A leucine in a loop, with a histidine on one side and a pair of cysteines on the other, marks this site on a zinc-transporting ATPase from Flavobacteriia. The sequence shown may be just one domain of the protein, and facing it is a helical minibinder of 93 residues. All structures and binding effects here are computed rather than measured, so they may be mistaken.

Target: MKTRILLWVALSFFGLTTASAQQAPNKNKKVEFAVGGNCEQCKARIEKAAYSVKGVKSANWNIKSGNMTLIFDERKCSESDVQKAIAKVGHDAGKERADDEVYNKLHLCCLYQRLP

Starting binder: GEVEEEEEEAEEELAKGPEAAIRVIRRLAERLRASKGDYEALDRYYDLIRRLMDRAFKRYSEEELEPYREFFKEVHQLLHEVRLELREEEEQQ

Predicted starting complex, target first:
Amino acid sequence: MKTRILLWVALSFFGLTTASAQQAPNKNKKVEFAVGGNCEQCKARIEKAAYSVKGVKSANWNIKSGNMTLIFDERKCSESDVQKAIAKVGHDAGKERADDEVYNKLHLCCLYQRLP
Amino acid sequence: GEVEEEEEEAEEELAKGPEAAIRVIRRLAERLRASKGDYEALDRYYDLIRRLMDRAFKRYSEEELEPYREFFKEVHQLLHEVRLELREEEEQQ
Repeated sequence: MKTRILLWVALSFFGLTTASAQQAPNKNKKVEFAVGGNCEQCKARIEKAAYSVKGVKSANWNIKSGNMTLIFDERKCSESDVQKAIAKVGHDAGKERADDEVYNKLHLCCLYQRLP
Repeated sequence: GEVEEEEEEAEEELAKGPEAAIRVIRRLAERLRASKGDYEALDRYYDLIRRLMDRAFKRYSEEELEPYREFFKEVHQLLHEVRLELREEEEQQ
């Protein structure tokens, strides 16, 4: 009877220690994600869109791999913000799909195979 | 060497008009398909076709190239598949 109350108090204190797992924002967060594209014009458009987002420090889209390597300040933007900016100019990026109308208005050189 | 001569001939042919550009890129795409499993050949033809595609798009207008829209989409898909194959090979080595 008396010992059961003490067990409840111990469990309560143990639970509180997990609430402090919040991580500080990373000023130089590095991520990689797929971006649909096929040519130098695509690279220029993709990277320009990425750099338009405040907080982006480096954006390099590799034509051969189809991957963007992005370094950004998590206090100023998110990976999703950058992916949305890239999708707005017609390029599928990570989880963000470009609007079909925008994609279909790209020049013939830029009609890359859409991401799955 | 043979690769440099092939590129020079392709560039000369590509400059003769949109139809010639399509013919030379199609021929190289066939060679790329025949190179499946040969990482060095895949990488070489991938780069060559990509450069020639870029030159064609700079040299000829959208209107001149529009009749070949489906051909360009097929080449873009082929290059995408080869890019995945090249990436997969690098990850295994």

That leucine is the target's Leu108, and the binder starts with Phe57, Glu62 and Arg69 around it. Binder His76 lies beside target Asn38, Cys109 and Leu111, while Arg83 and Arg87 reach another loop, Ile63 to Ser65. Every change is made in the binder, and each variant is compared with its parent, the best design so far.

Glu66 to Pro makes predicted binding much weaker. The glutamate, in helix 4, only grazes target Leu108, yet the model cannot place the variant with confidence. Proline lacks a backbone NH and restricts the chain, so it may distort the helix that also carries Glu62.

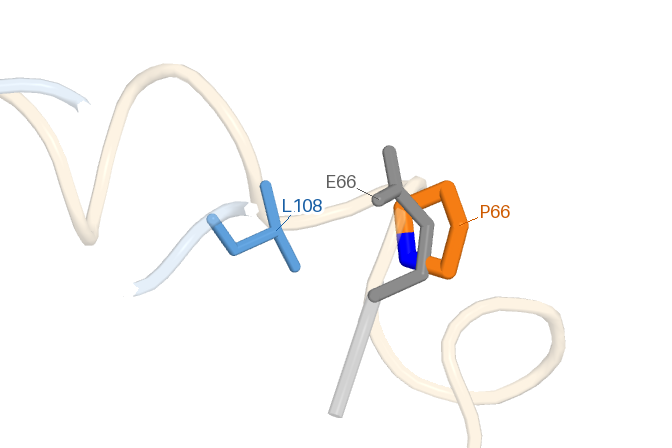
Glu66 to Pro near target Leu108, with the old side chain in gray, the new one in orange and target residues in blue. Throughout, dashed lines are the polar contacts of just the one model drawn; the text counts only contacts that most of the models share.

Tyr46 to His with Gln77 to Pro scores below the parent. The tyrosine rests against target Lys64, a contact the smaller histidine does not keep. Pro77 sits closer against target Gln113 than the glutamine does, but may strain helix 5. Either change could be responsible.

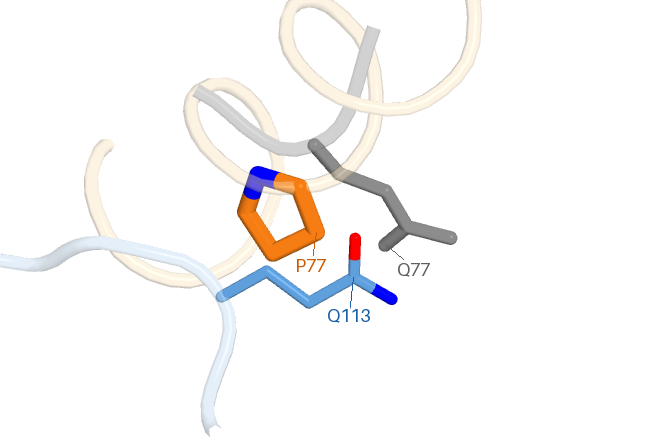
Gln77 to Pro beside target Gln113.

Leu65 to Gln plus His80 to Gly is expected to reduce affinity. Position 65 skims target Leu108 either way, while glycine gives up most of the histidine's contact with Gln113 and may loosen the helix. Binder Glu62 also lets go of Leu108, hydrogen bonding to target His107 instead.

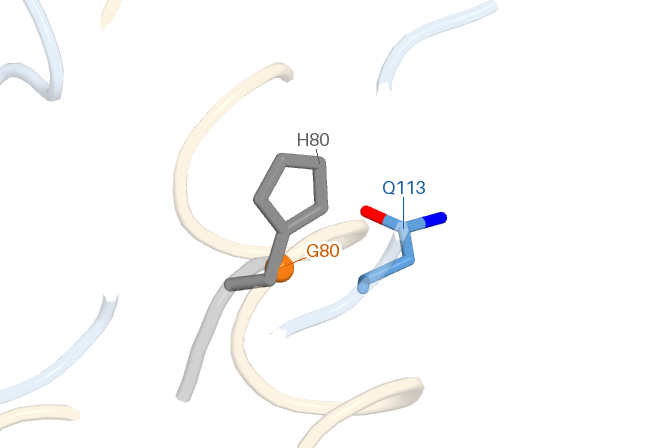
His80 to Gly beside target Gln113.

With His76 to Phe and His80 to Ala, predicted affinity is lower. Phenylalanine still covers target Cys109 and Leu111, but its ring has no nitrogens to make the histidine's hydrogen bonds with Asn38 and the Leu108 backbone. Ala80 stays against Gln113. Farther along, binder Arg83 and Arg87 lose contacts with target Lys64 and Ser65.

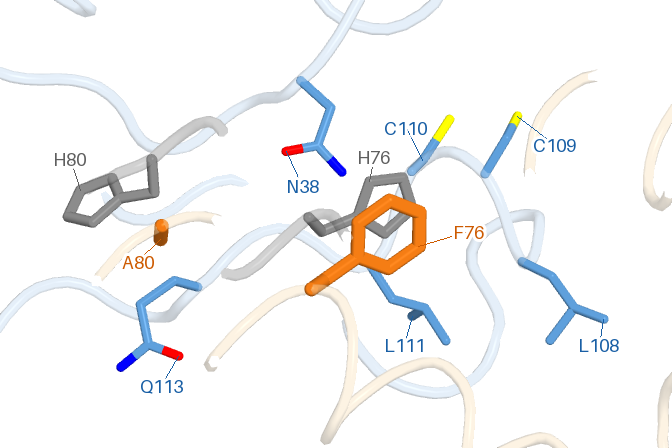
His76 to Phe and His80 to Ala, with target Asn38, Leu108 to Leu111 and Gln113.

Glu66 to Trp and His76 to Asp together are far less likely to bind, by the model, which finds no reliable arrangement for the complex. Aspartate would put a short, charged group where a ring meets target Cys109 and Leu111, and tryptophan adds bulk near Leu108. Their effects cannot be separated.

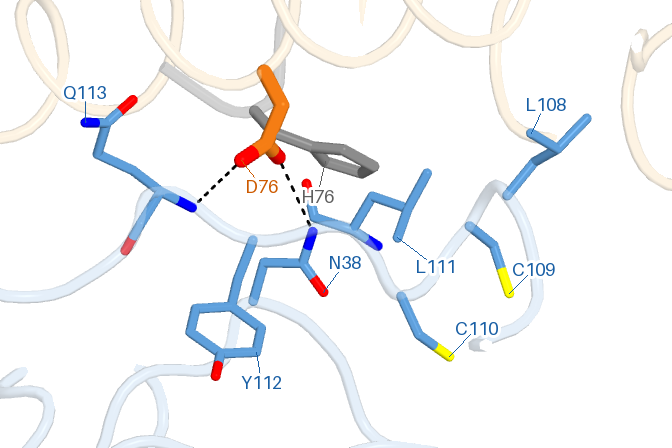
His76 to Asp, with target Asn38 and Leu108 to Gln113.

Phe57 to Met with Glu66 to Lys scores far below the parent, and the binder's placement becomes uncertain. The phenylalanine ring lies against target Leu108 and Cys109, and flexible methionine may be a poor substitute for that flat surface. The charge reversal at 66 could matter too.

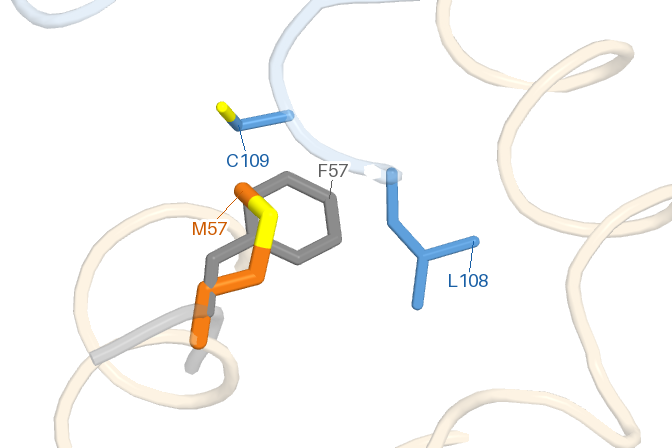
Phe57 to Met by target Leu108 and Cys109.

Glu62 to Val plus His76 to Met is expected to reduce affinity sharply. Both original side chains hydrogen bond to the backbone of target Leu108, which neither replacement is suited to do. That may explain why no dependable complex emerges.

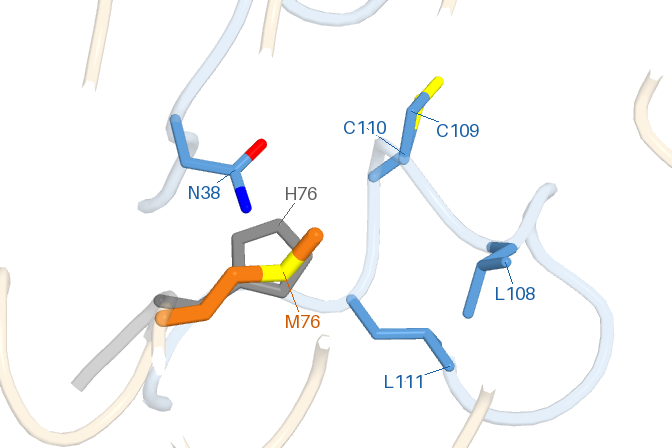
His76 to Met, with target Asn38 and Leu108 to Leu111.

For Tyr45 to Arg with His76 to Gln, predicted binding is weaker. Position 45 stays clear of the target. Glutamine keeps the hydrogen bond to target Asn38 but loses the one to Leu108, along with the packing against Cys109 and Leu111. Polarity alone seems insufficient here.

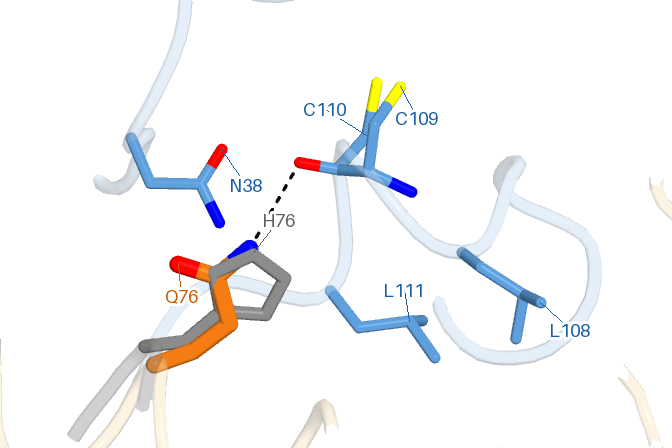
His76 to Gln, with target Asn38 and Leu108 to Leu111.

Asp47 to Glu and His76 to Ala score below the parent. Either acid at 47 only brushes target Lys64. Alanine loses the histidine's hydrogen bonds and makes just faint contact with Asn38 and Leu111 to Gln113, the likelier cause. Binder Glu62 gains a hydrogen bond to target His107, apparently too little to compensate.

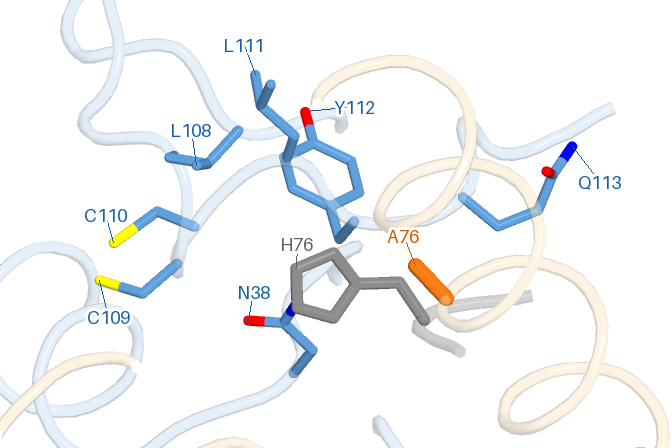
His76 to Ala, with target Asn38 and Leu108 to Gln113.

With Lys36 to Ala and Arg87 to Leu, predicted affinity is higher, and this variant becomes the parent. Position 36 is in a loop with no lasting target contact. Leu87 gives up the arginine's hydrogen bond to the target Ser65 backbone and lightly touches Lys64 and Ser65. The contacts do not explain the gain, though removing positive charge might ease the approach to Lys64.

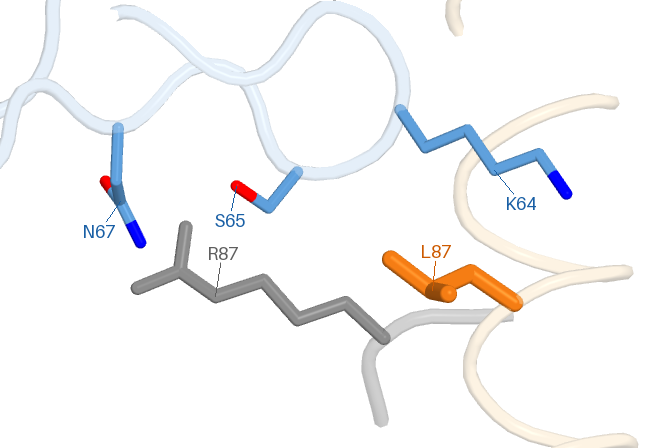
Arg87 to Leu near target Lys64, Ser65 and Asn67.

Arg83 to Ala with Leu87 to Val makes predicted binding much weaker, leaving no trustworthy model of the complex. In the parent, Arg83 lies against target Lys64 and Leu87 skirts it. Shortening both may leave this end of helix 5 unable to reach that loop.

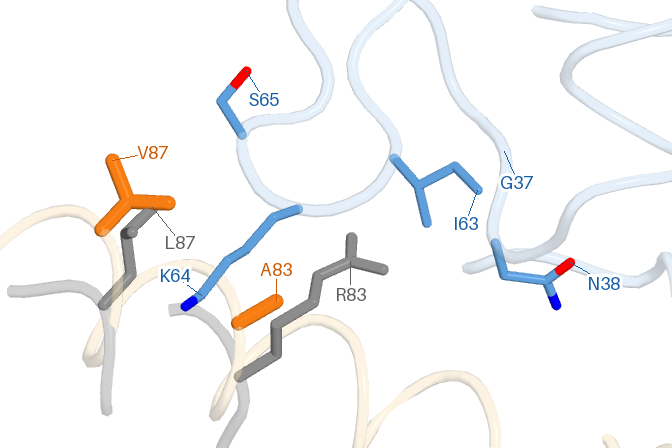
Arg83 to Ala and Leu87 to Val, with target Gly37, Asn38 and Ile63 to Ser65.

Phe57 to Ser plus Arg69 to Asn is much less likely to bind, by the model, and its docking is unresolved. Arg69 now stretches across target Leu108 and Leu111 to hydrogen bond with the Asn104 backbone. Small polar replacements for it and Phe57 would strip much of the cover from Leu108.

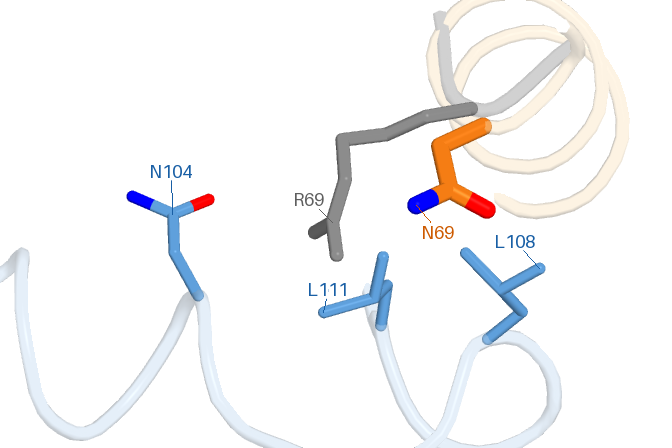
Arg69 to Asn, with the variant laid onto the parent's pose, near target Asn104, Leu108 and Leu111.

Arg69 to Ser with Gln77 to Tyr scores far below the parent, again without a convincing placement. Serine is probably too short to span the target's leucines and reach Asn104. Tyrosine might also crowd target Gln113, which Gln77 rests against.

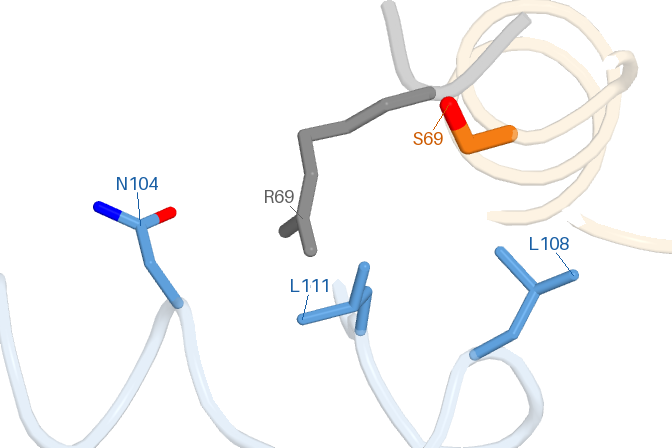
Arg69 to Ser near target Asn104, Leu108 and Leu111.

Phe72 to Ile is expected to enhance affinity, and it is carried forward. The phenylalanine hardly meets target Leu108, whereas isoleucine nestles against it. This change comes alone, so it earns the credit. Both side chains are hydrophobic, which suggests that the branched shape fits better than the larger ring.

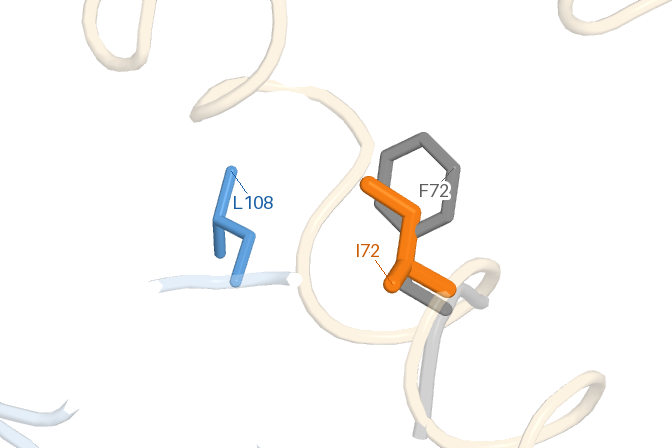
Phe72 to Ile beside target Leu108.

For Phe57 to Leu with Glu62 to Met, predicted affinity is much lower. Leu57 still contacts target Leu108 and Cys109, and Met62 still contacts His107 and Leu108, but the hydrogen bond to the Leu108 backbone is gone. Hydrophobic contact alone appears unable to replace that bond, the aromatic ring, or both.

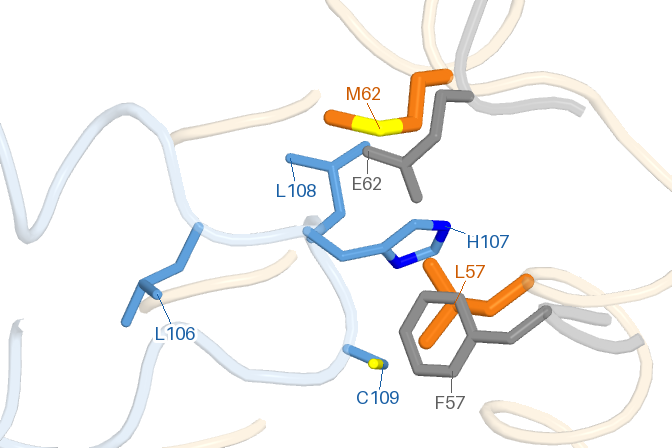
Glu62 to Met and Phe57 to Leu, with target Leu106 to Cys109.

Glu66 to Val and Leu87 to Ile score below the parent. Their slight contacts with target Leu108 and Lys64, respectively, persist, and binder Arg69 even gains a hydrogen bond to Asn104, so the contacts offer no explanation. Both new residues branch close to the backbone, which may suit these helical positions less well.

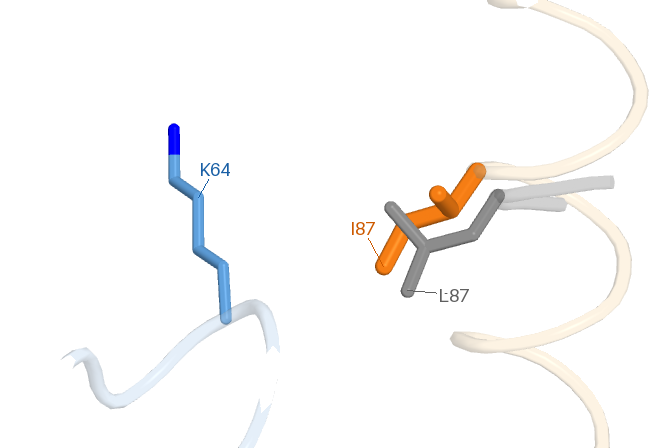
Leu87 to Ile near target Lys64.

With Glu7 to Gln and Glu81 to Tyr, predicted binding is stronger, and both changes pass into the new parent. Neither glutamate holds a steady target contact, nor does Gln7. Tyr81, however, lays its ring against target Gln113, and binder Gln77 gains a hydrogen bond to the same residue. That makes the tyrosine the more plausible contributor, though it is not tested alone.

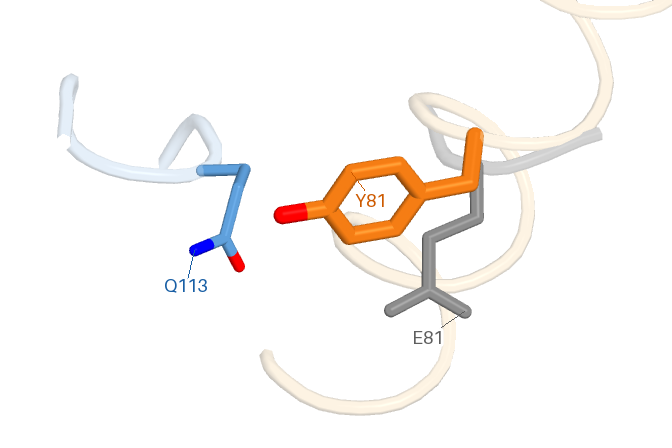
Glu81 to Tyr beside target Gln113.

Tyr81 to Phe plus Arg83 to Gln is expected to reduce affinity. Phenylalanine keeps the contact with target Gln113. Gln83 preserves the arginine's packing and backbone hydrogen bond at Lys64, and adds a bond to the Ile63 backbone. The contacts leave the loss unexplained, although the missing hydroxyl or charge could play a part.

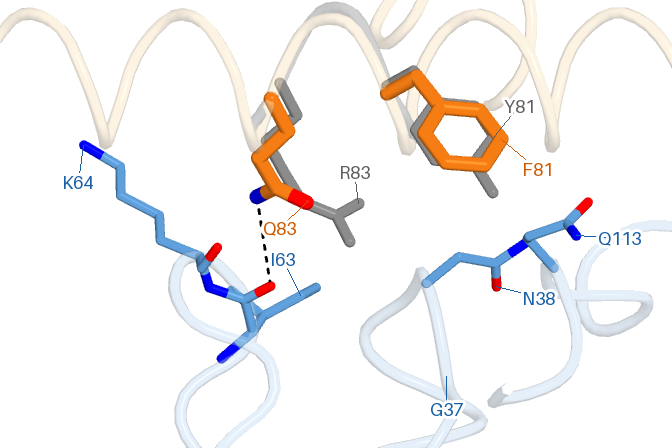
Arg83 to Gln and Tyr81 to Phe, with target Gly37, Asn38, Ile63, Lys64 and Gln113.

Glu62 to Lys with Arg69 to Ser is far less likely to bind, by the model, which settles on no clear binding mode. Lysine cannot accept a hydrogen bond from the target Leu108 backbone, and serine lacks the reach to Asn104, so support on both sides of the leucine is probably lost.

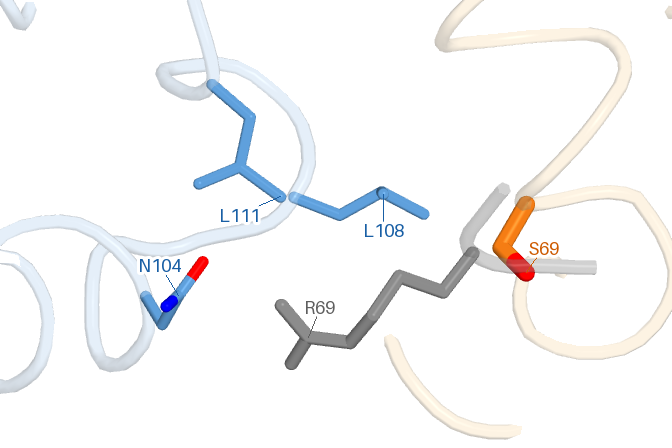
Arg69 to Ser beside target Asn104, Leu108 and Leu111.

The best design overall carries Glu7 to Gln, Lys36 to Ala, Phe72 to Ile, Glu81 to Tyr and Arg87 to Leu. It scores far above the start, with a confidently modelled interface in which binder Lys73 also meets target Leu111, Leu87 rests against Lys64, and Glu90 forms a salt bridge with that lysine.

Final binder: GEVEEEQEEAEEELAKGPEAAIRVIRRLAERLRASAGDYEALDRYYDLIRRLMDRAFKRYSEEELEPYREFIKEVHQLLHYVRLELLEEEEQQ

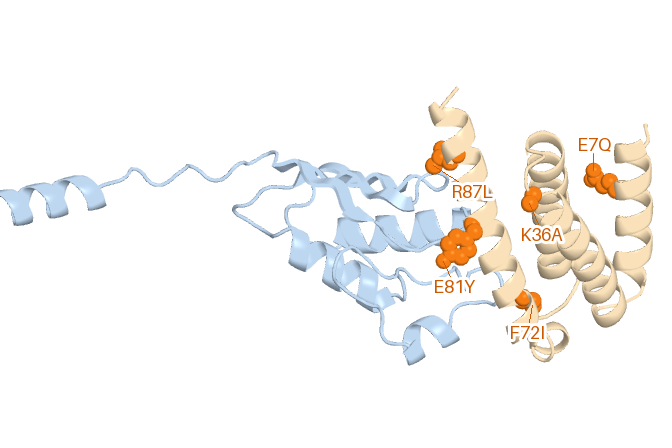
The final complex, with the target in pale blue, the binder in pale orange and side chains that differ from the start as orange spheres.

The predictions favor a binder that surrounds target Leu108 with close packing and hydrogen bonds to the nearby backbone. That means an aromatic ring at binder position 57, a branched hydrophobe at 72, a glutamate at 62 to accept a hydrogen bond, and a long arginine at 69 to reach Asn104. At 76 they favor histidine, which combines hydrogen bonding with ring contact against Cys109 and Leu111. Toward the edges, target Gln113 is best served by Gln77, His80 and Tyr81, and Lys64 by Arg83, Leu87 and Glu90.

The predictions argue against proline or glycine in the contact helices, against shortening the side chains that reach the target's loops, and against trading hydrogen bonding groups at 62 and 76 for purely hydrophobic ones. Glu66 also seems worth keeping despite its slight contact. Most of these preferences come from paired changes, so they are less certain than the two tested alone: isoleucine over phenylalanine at 72, and no proline at 66.